Substitutions in a minibinder against an Asticcacaulis STAS/SEC14 domain-containing protein

A phenylalanine on an exposed β-strand is the landmark of this site on a STAS/SEC14 domain-containing protein from Asticcacaulis. A helix runs beside the strand, and a pair of arginines lies nearby. All structures and binding effects described here were computed, and only experiments could confirm them.

Target sequence: MYRLNVFVDEDRKVLIFRVIGAMPSAEFVQRLHAAYATIDRPWTWSRVMDFRRFEGVIDLTDVEEMAQRWKAMTADQNYHARVAVVSTDPLDKARVPTASPLFPNETVCHFSDYHDAMAWVLADDDATRSA

Starting binder, 81 residues: MNITKEDLEKAKEKEDDDGLYAVPLKDEDGKVIGFIFIDEDEDGKEVFALNVNPDDPSSGLIFHYKTFESLIKAAEKYVKQ

The two are predicted to dock like this:
């Protein structure tokens, strides 16, 4: 059994995606983009991708498809957002920086600790308001 | 929509029923198109869940909301599409 949970935190403007079980790589991309389709302007939200309970791997070709669909959805948008990737797999520490250039309007960082990731995505939300 | 938070709480408390702790969402024809229920986040805190899978409330793509009000707003939008 596998699922994608999407916590929609309107107060903090963050989407938290938690992948649970052995979700096939292509199905993860399908469900991720199905979730984006129900959210108004998902590129304006900080995002946390929590893979700690994920029992699979996302193939490079599926990462490239995910990036292409994201690029198409955001093609004419001027934005910048933080994306935290939470994983305890040591290979993901290397994979995330390799995939990061596919998302030029995001700062994508790997974390092994979920609470460090949350602190990082939430840290920057008031920078424009302090001016 | 006339589903209340107490409806979800009662569904969760039915331990002897067919194992469903979910309230079905139906389209205009009475067809089940999803479920709403009370769930828990990673820390065991109460969240309100919308599952858009008509077959299984415990798998697939599940949206979590902090408040019942946020859940109902999302569920109303989903039913009306």
């Amino acid at each position: 059994m596998y699922r994608l949970n999407v916590f929609v935190d309107e107060d903090r403007k963050v989407l938290i995606f938690r992948v649970i079980g052995a979700m096939p790589s292509a199905e993860f991309v399908q469900r991720l983009h199905a979730a984006y389709a129900t959210i108004d302007r998902p590129w304006t939200w900080s995002r946390v991708m929590d893979f700690r309970r994920f029992e699979g791997v996302i193939d490079l070709t599926d990462v490239e498809e995910m990036a292409q669909r994201w690029k198409a959805m955001t093609a004419d948008q001027n934005y910048h957002a933080r994306v935290a990737v939470v994983s305890t797999d040591p290979l993901d520490k290397a994979r995330v920086p390799t995939a990061s250039p596919l998302f030029p309007n995001e700062t994508v960082c790997h974390f092994s600790d979920y609470h460090d990731a949350m602190a990082w995505v939430l840290a920057d939300d008031d920078a424009t308001r302090s001016a | 929509m006339n589903i209340t938070k107490e409806d979800l709480e009662k569904a969760k408390e039915k331990e002897d029923d067919d194992g469903l702790y979910a309230v079905p969402l139906k389209d205009e024809d009475g067809k089940v198109i999803g479920f709403i229920f009370i769930d828990e986040d990673e820390d065991g805190k109460e969240v309100f869940a919308l599952n858009v899978n008509p077959d299984d409330p415990s798998s697939g793509l599940i949206f979590h909301y902090k408040t019942f009000e946020s859940l109902i707003k999302a569920a109303e939008k989903y039913v009306k599409q």

In the starting model, binder residues 60 to 64 paired with the target strand through backbone hydrogen bonds to Leu4, Val6 and Val8. The binder's Val47, His64 and Lys66 surrounded that phenylalanine, Phe7, while its Leu61 and Phe63 reached the target helix. Each candidate was made from the current lead, the best design up to that point, and compared with it.

1. Ser59→Asp with Ile62→Leu was inferior by the score to the starting design. In the loop before the binder's pairing strand, Ser59 had rested on target Met1, which the aspartate only grazed. Leu62 kept the backbone bonds to target Leu4 and Val6 and added contact with Arg3 and Asn5. Leucine generally favors strands less than isoleucine does, which may have offset that gain, but neither substitution was tested alone.

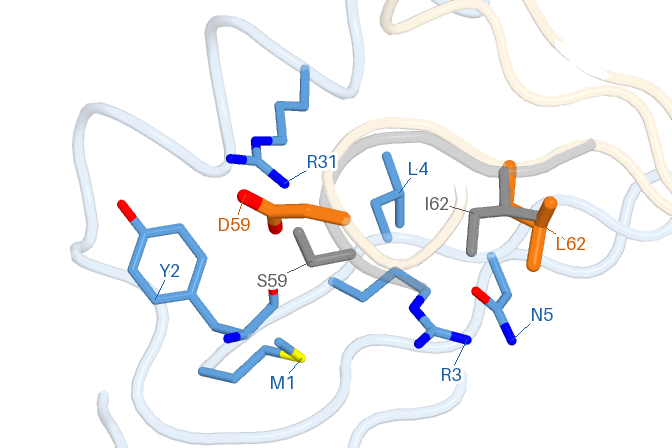
Ser59→Asp and Ile62→Leu near target Met1, Arg3, Leu4 and Asn5, with old side chains in gray, new ones in orange and target residues in blue. Throughout, dashed lines are the polar contacts of just the one model drawn; the text counts only contacts that most of the models share.

2. Glu28→Lys left the score essentially unchanged. This binder loop position made no lasting contact with the target as either residue, which probably explains why even a charge reversal went unfelt. The starting design remained the current lead.

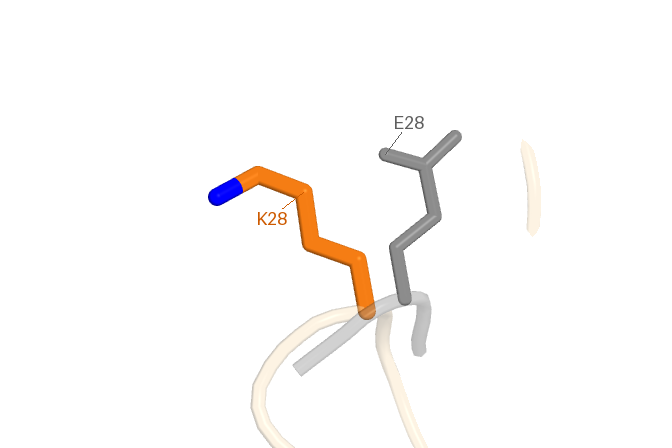
Glu28→Lys, with no target residue near enough to draw.

3. With Phe63→Arg, the candidate was far inferior. From the binder's pairing strand, Phe63 had lain against target Val6, Ala35 and Thr38, a largely nonpolar patch between strand and helix. With arginine, no reliable binding arrangement was predicted. A flexible, charged side chain was probably a poor replacement for a flat hydrophobic ring on that surface.

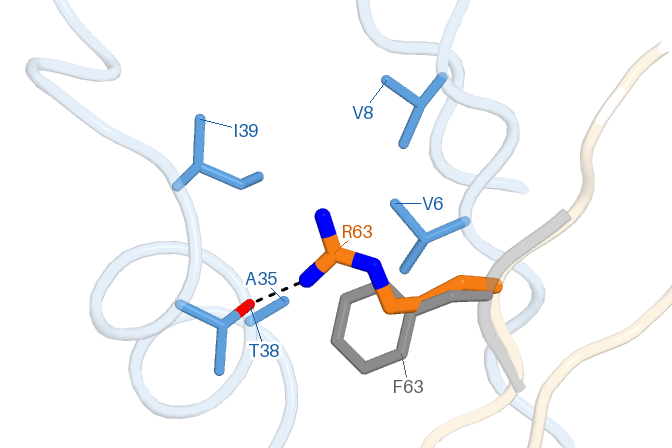
Phe63→Arg beside target Val6, Val8, Ala35, Thr38 and Ile39.

4. His64→Ala proved superior by the score and became the current lead. Alanine gave up the histidine's contact with target Asn5 but still touched Phe7 and kept the backbone bonds to Val6 and Val8, which need no particular side chain. Elsewhere, binder Lys66 formed a salt bridge with target Asp9 and binder Asp43 a hydrogen bond with His115, while Leu61 and Phe63 lost some contact with the target helix. The smaller residue may have let the binder settle differently.

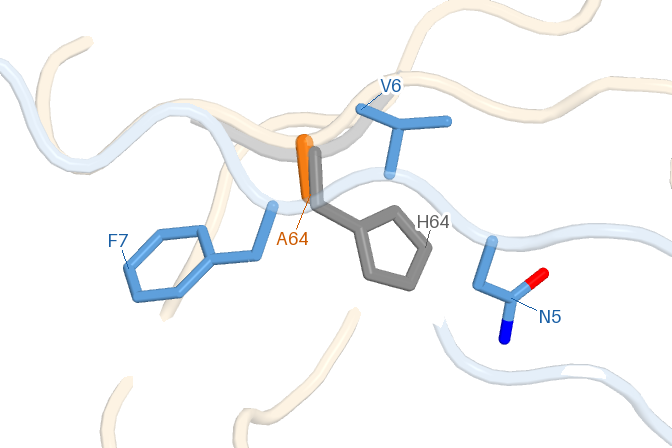
His64→Ala beside target Asn5, Val6 and Phe7.

5. Glu42→Ser together with Gly60→Glu scored as far inferior to the Ala64 lead. From a binder loop, Glu42 had formed salt bridges with target Arg18 and Arg52 and leaned on Tyr114. The short, neutral serine managed only a hydrogen bond to Arg18. Meanwhile Glu60 lost the glycine's backbone pairing with target Leu4 and bonded to Arg31 instead. Either the lost charge pairing or the frayed strand could have been responsible.

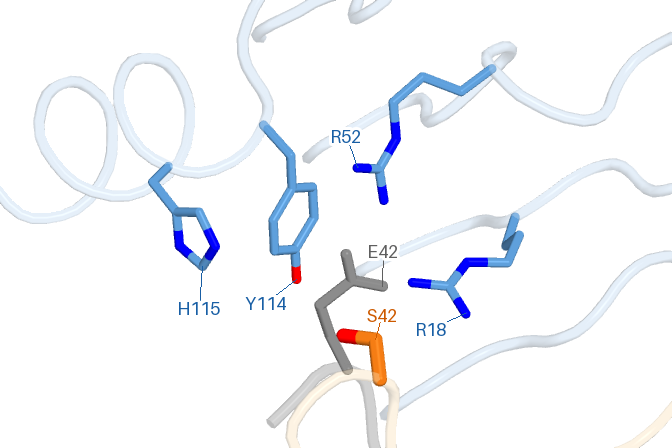
Glu42→Ser near target Arg18, Arg52, Tyr114 and His115.

6. Ser59→Thr plus Phe63→Leu was far inferior by the score. Binder position 59 only brushed the start of the target chain, before and after. Leu63 touched target Val6 and Ala35 just as the phenylalanine had, so the contacts offered little explanation. Leucine may have covered the patch less fully than a ring, although this pair could not separate the two substitutions.

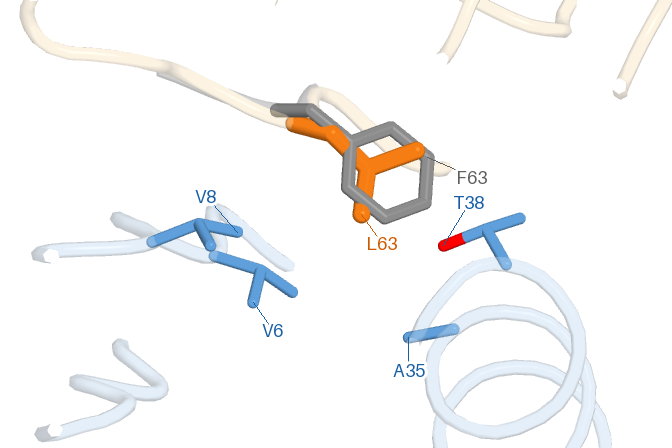
Phe63→Leu beside target Val6, Val8, Ala35 and Thr38.

7. Asp16→Glu came out about level with the current lead. The substitution lengthened an acidic side chain in a binder loop by one carbon, and neither version engaged the target consistently. It was not kept.

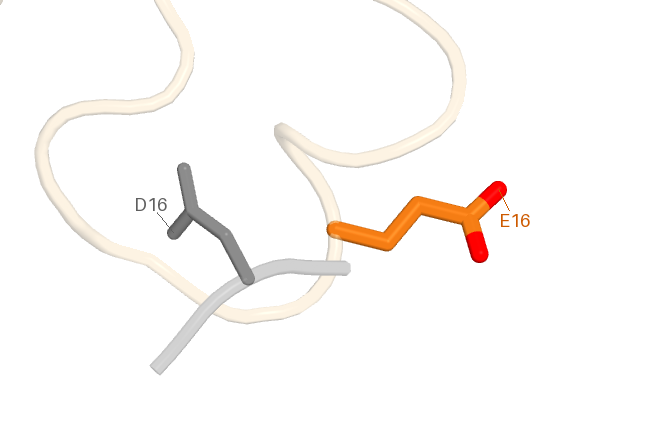
Asp16→Glu, with the old binder laid onto the new pose and no target residue within drawing range.

8. For Glu15→Gln, the score hardly moved, and the Ala64 design stayed in place. Removing this loop charge involved no stable target contact. The hydrogen bond from binder Asp43 to target His115 disappeared without evident cost, suggesting that it contributed little.

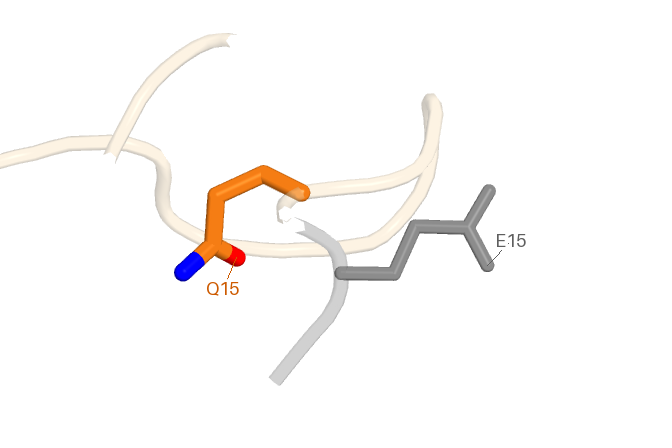
Glu15→Gln, with no target residue close enough to appear.

9. The combination of Ser59→Glu and Phe63→Ile was far inferior. Glu59 settled against target Met1, while Ile63 kept Val6 and exchanged Ala35 for Thr38. Binder Ala64 also slipped off target Phe7, and Glu42 off Tyr114. Isoleucine suits strands, but its compact, branched shape may have fitted this patch poorly. The new charge at position 59 could also have contributed.

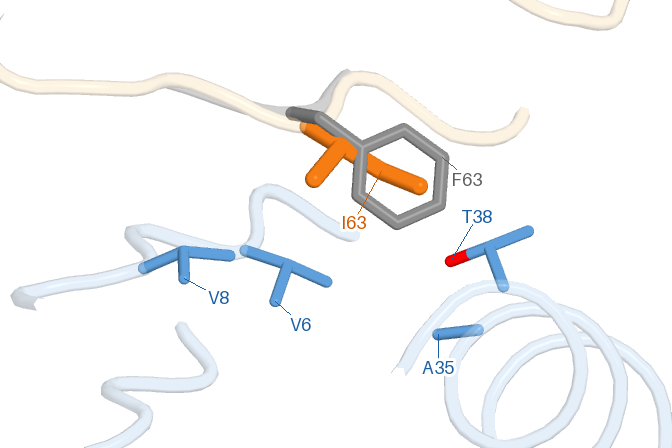
Phe63→Ile beside target Val6, Val8, Ala35 and Thr38.

10. By the score, Glu42→Met with Ala64→Ile was far inferior to the current lead. Met42 lay against target Arg18, Arg52 and Tyr114, but being uncharged, it could form neither salt bridge. Ile64 preserved the strand pairing and touched both Asn5 and Phe7, while binder Val47 lost Phe7. The added nonpolar contact may have been poor compensation for leaving the arginines without their acidic partner, though Ile64 might have carried its own cost.

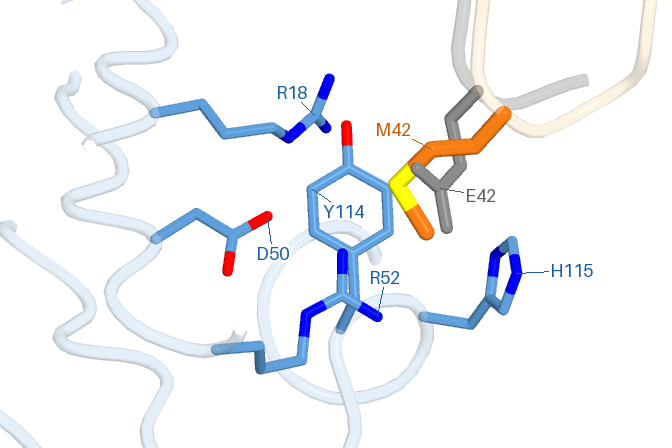
Glu42→Met near target Arg18, Asp50, Arg52, Tyr114 and His115.

11. Leu61→Tyr and Phe63→Tyr together gave a far inferior candidate. These neighbors on one face of the binder strand had contacted target Leu4 and the Val6 and Ala35 patch, respectively. With both replaced, the complex could not be modelled with confidence. Two bulky rings bearing hydroxyl groups may have crowded the nonpolar space between the target's strand and helix.

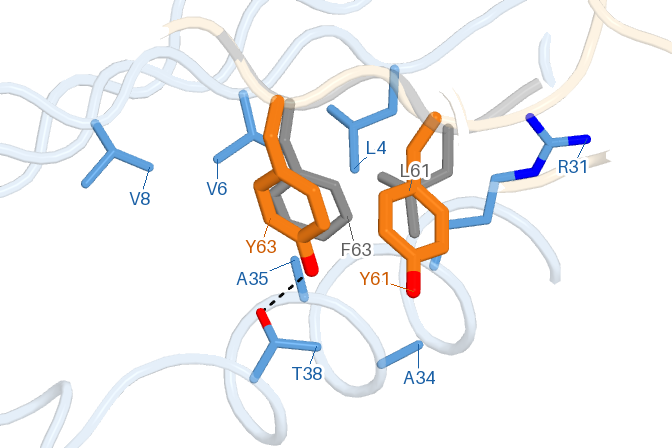
Leu61→Tyr and Phe63→Tyr among target Leu4, Val6, Val8, Arg31, Ala34, Ala35 and Thr38.

12. Ala64→His with Ala74→Leu was superior by the score, and both were carried forward in the new current lead. The restored histidine regained target Asn5, kept Phe7 and added a hydrogen bond to the Val6 backbone. On the binder's second helix, Ala74 had made no lasting target contact, whereas the longer leucine reached Thr38. Binder Phe63 also met Thr38, though it left Val6. Because this candidate differed from the starting design only by Leu74, its advantage over that design belonged to the leucine, probably through extended hydrophobic packing against the target helix.

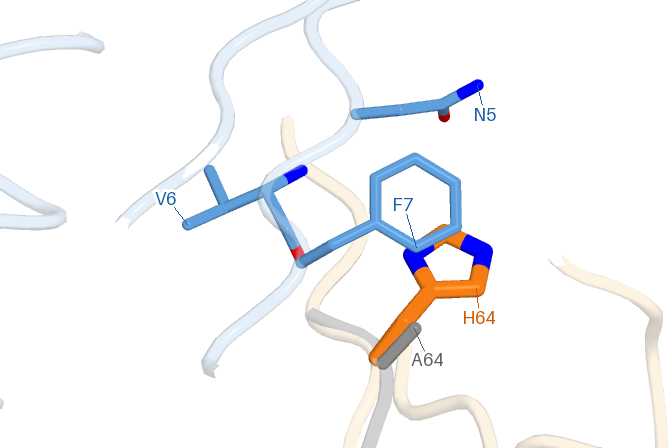
Ala64→His beside target Asn5, Val6 and Phe7.

13. Ser70→Pro paired with Tyr78→Ile ranked as inferior to the Leu74 lead. Both positions lay in the binder's second helix. Ser70 had hydrogen-bonded to target Glu10, which proline, lacking a donor, could only rest against. Tyr78 had skimmed target Thr38, and the shorter isoleucine lost that touch. The missing bond or a disturbed helix could account for the decline.

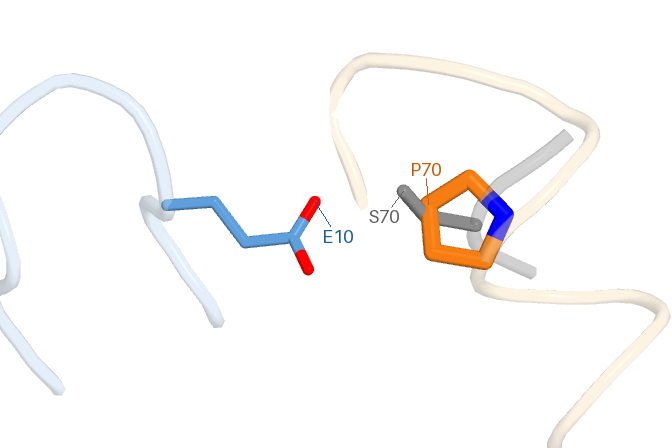
Ser70→Pro next to target Glu10.

14. The score placed Phe63→Tyr with Lys66→Thr as inferior. Tyr63 kept target Ala35 and Thr38 and added Val6, so this ring could be accommodated, although binder Leu61 lost Ala35. In the loop after the strand, Thr66 still touched target Asp9 but lacked the positive charge for the lysine's salt bridge. That loss and the added hydroxyl at position 63 were both plausible causes.

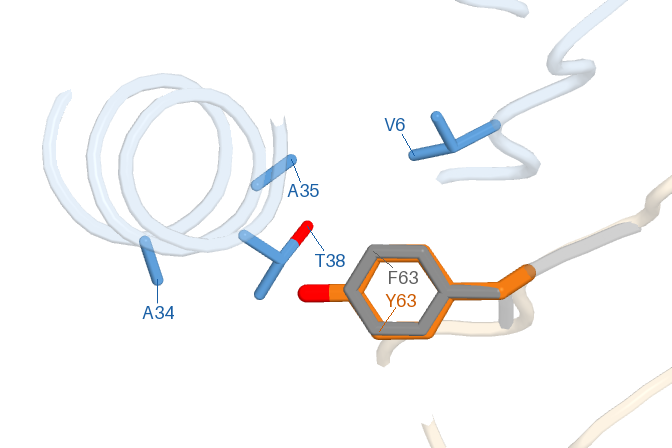
Phe63→Tyr beside target Val6, Ala34, Ala35 and Thr38.

15. Ile62→Gln was roughly equal by the score and was not adopted. Glutamine maintained the backbone bonds to target Leu4 and Val6 and added contact with Arg3, while small gains and losses appeared elsewhere. This binder position pointed away from the nonpolar patch and worked mainly through its backbone, which may be why a polar side chain was tolerated.

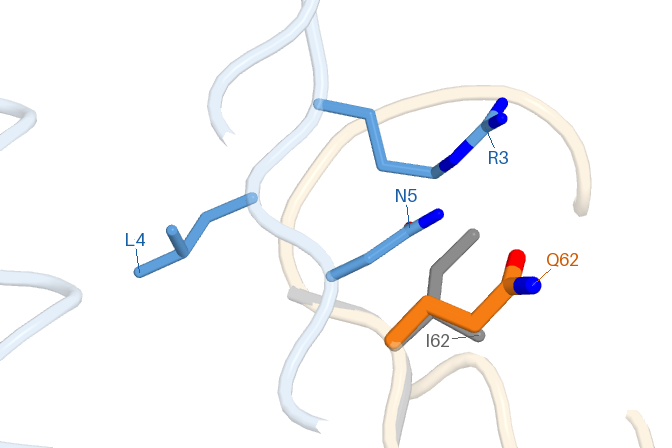
Ile62→Gln near target Arg3, Leu4 and Asn5.

16. On its own, Phe63→Leu was far inferior to the current lead. Where phenylalanine had contacted target Ala35 and Thr38, leucine contacted Val6 and Thr38, and binder Leu74 lost its hold on Thr38. This single substitution showed that hydrophobicity alone was insufficient here. The broad ring probably filled the patch better and may have helped position the binder's helix.

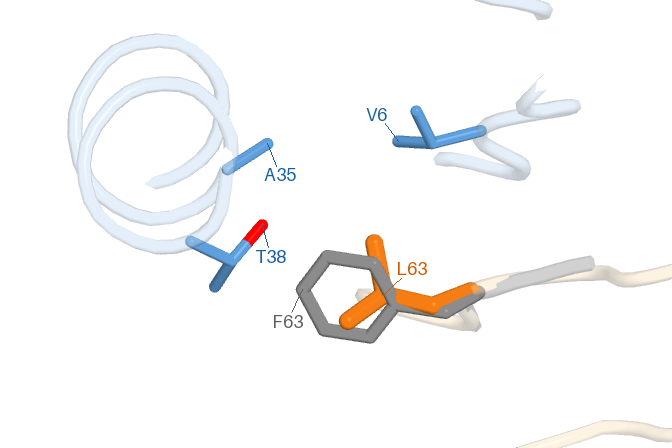
Phe63→Leu beside target Val6, Ala35 and Thr38.

17. Glu42→Gly combined with Leu74→Ser was far inferior by the score. With no side chain, Gly42 lost both salt bridges and the Tyr114 contact, only grazing target Arg18. The small, polar Ser74 no longer reached target Thr38. Two separate parts of the interface were removed at once, so their shares of the loss remained unknown.

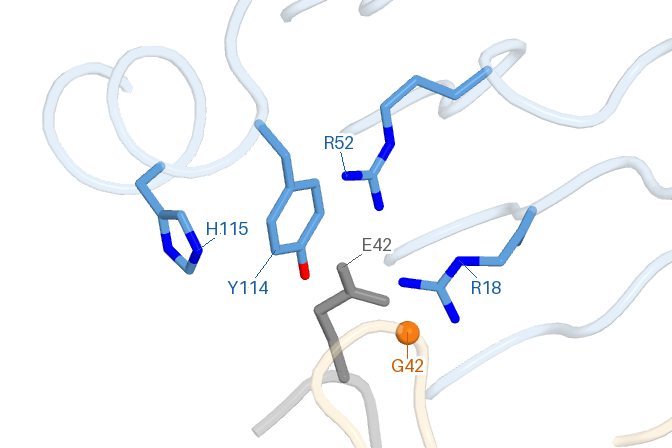
Glu42→Gly near target Arg18, Arg52, Tyr114 and His115.

The best design overall was candidate 12. It had a confidently predicted interface and was far superior by the score to the starting design, although its only net substitution was Ala74→Leu.

Final binder: MNITKEDLEKAKEKEDDDGLYAVPLKDEDGKVIGFIFIDEDEDGKEVFALNVNPDDPSSGLIFHYKTFESLIKLAEKYVKQ

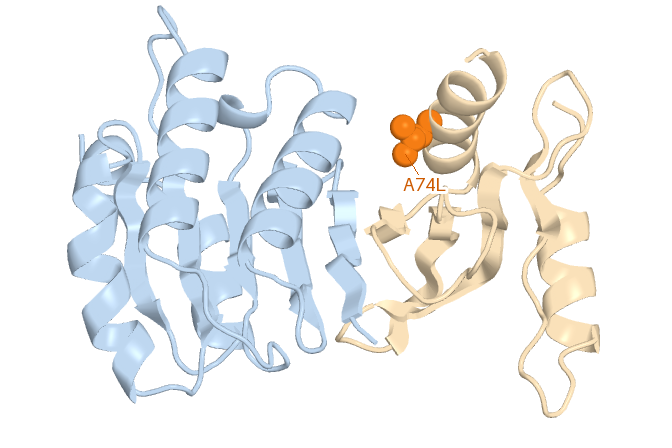
The final complex, with the target in pale blue, the binder in pale orange and the side chain that differs from the start as orange spheres.

For this target, the predictions favor a binder strand that pairs with Leu4, Val6 and Val8 and turns hydrophobic side chains toward the helix at Ala34, Ala35 and Thr38. The clearest preferences are phenylalanine at binder position 63 and leucine at 74, with Leu61 packing alongside. Around this core, the favored design keeps Gly60 for strand pairing, an acidic Glu42 for target Arg18 and Arg52, a basic Lys66 for Asp9 and a hydrogen-bonding Ser70 for Glu10. These four, like Leu61, were changed only in pairs, so their individual importance is less certain.

There is more freedom at binder position 64, where histidine and alanine both served beside target Phe7, and at 62, which accepted glutamine. The changes at loop positions 15, 16 and 28 offered no predicted gain. The models argue against replacing the ring at 63 with a charged or aliphatic side chain and, more tentatively, against placing tyrosines at both 61 and 63 or removing the negative charge that faces the target's arginines.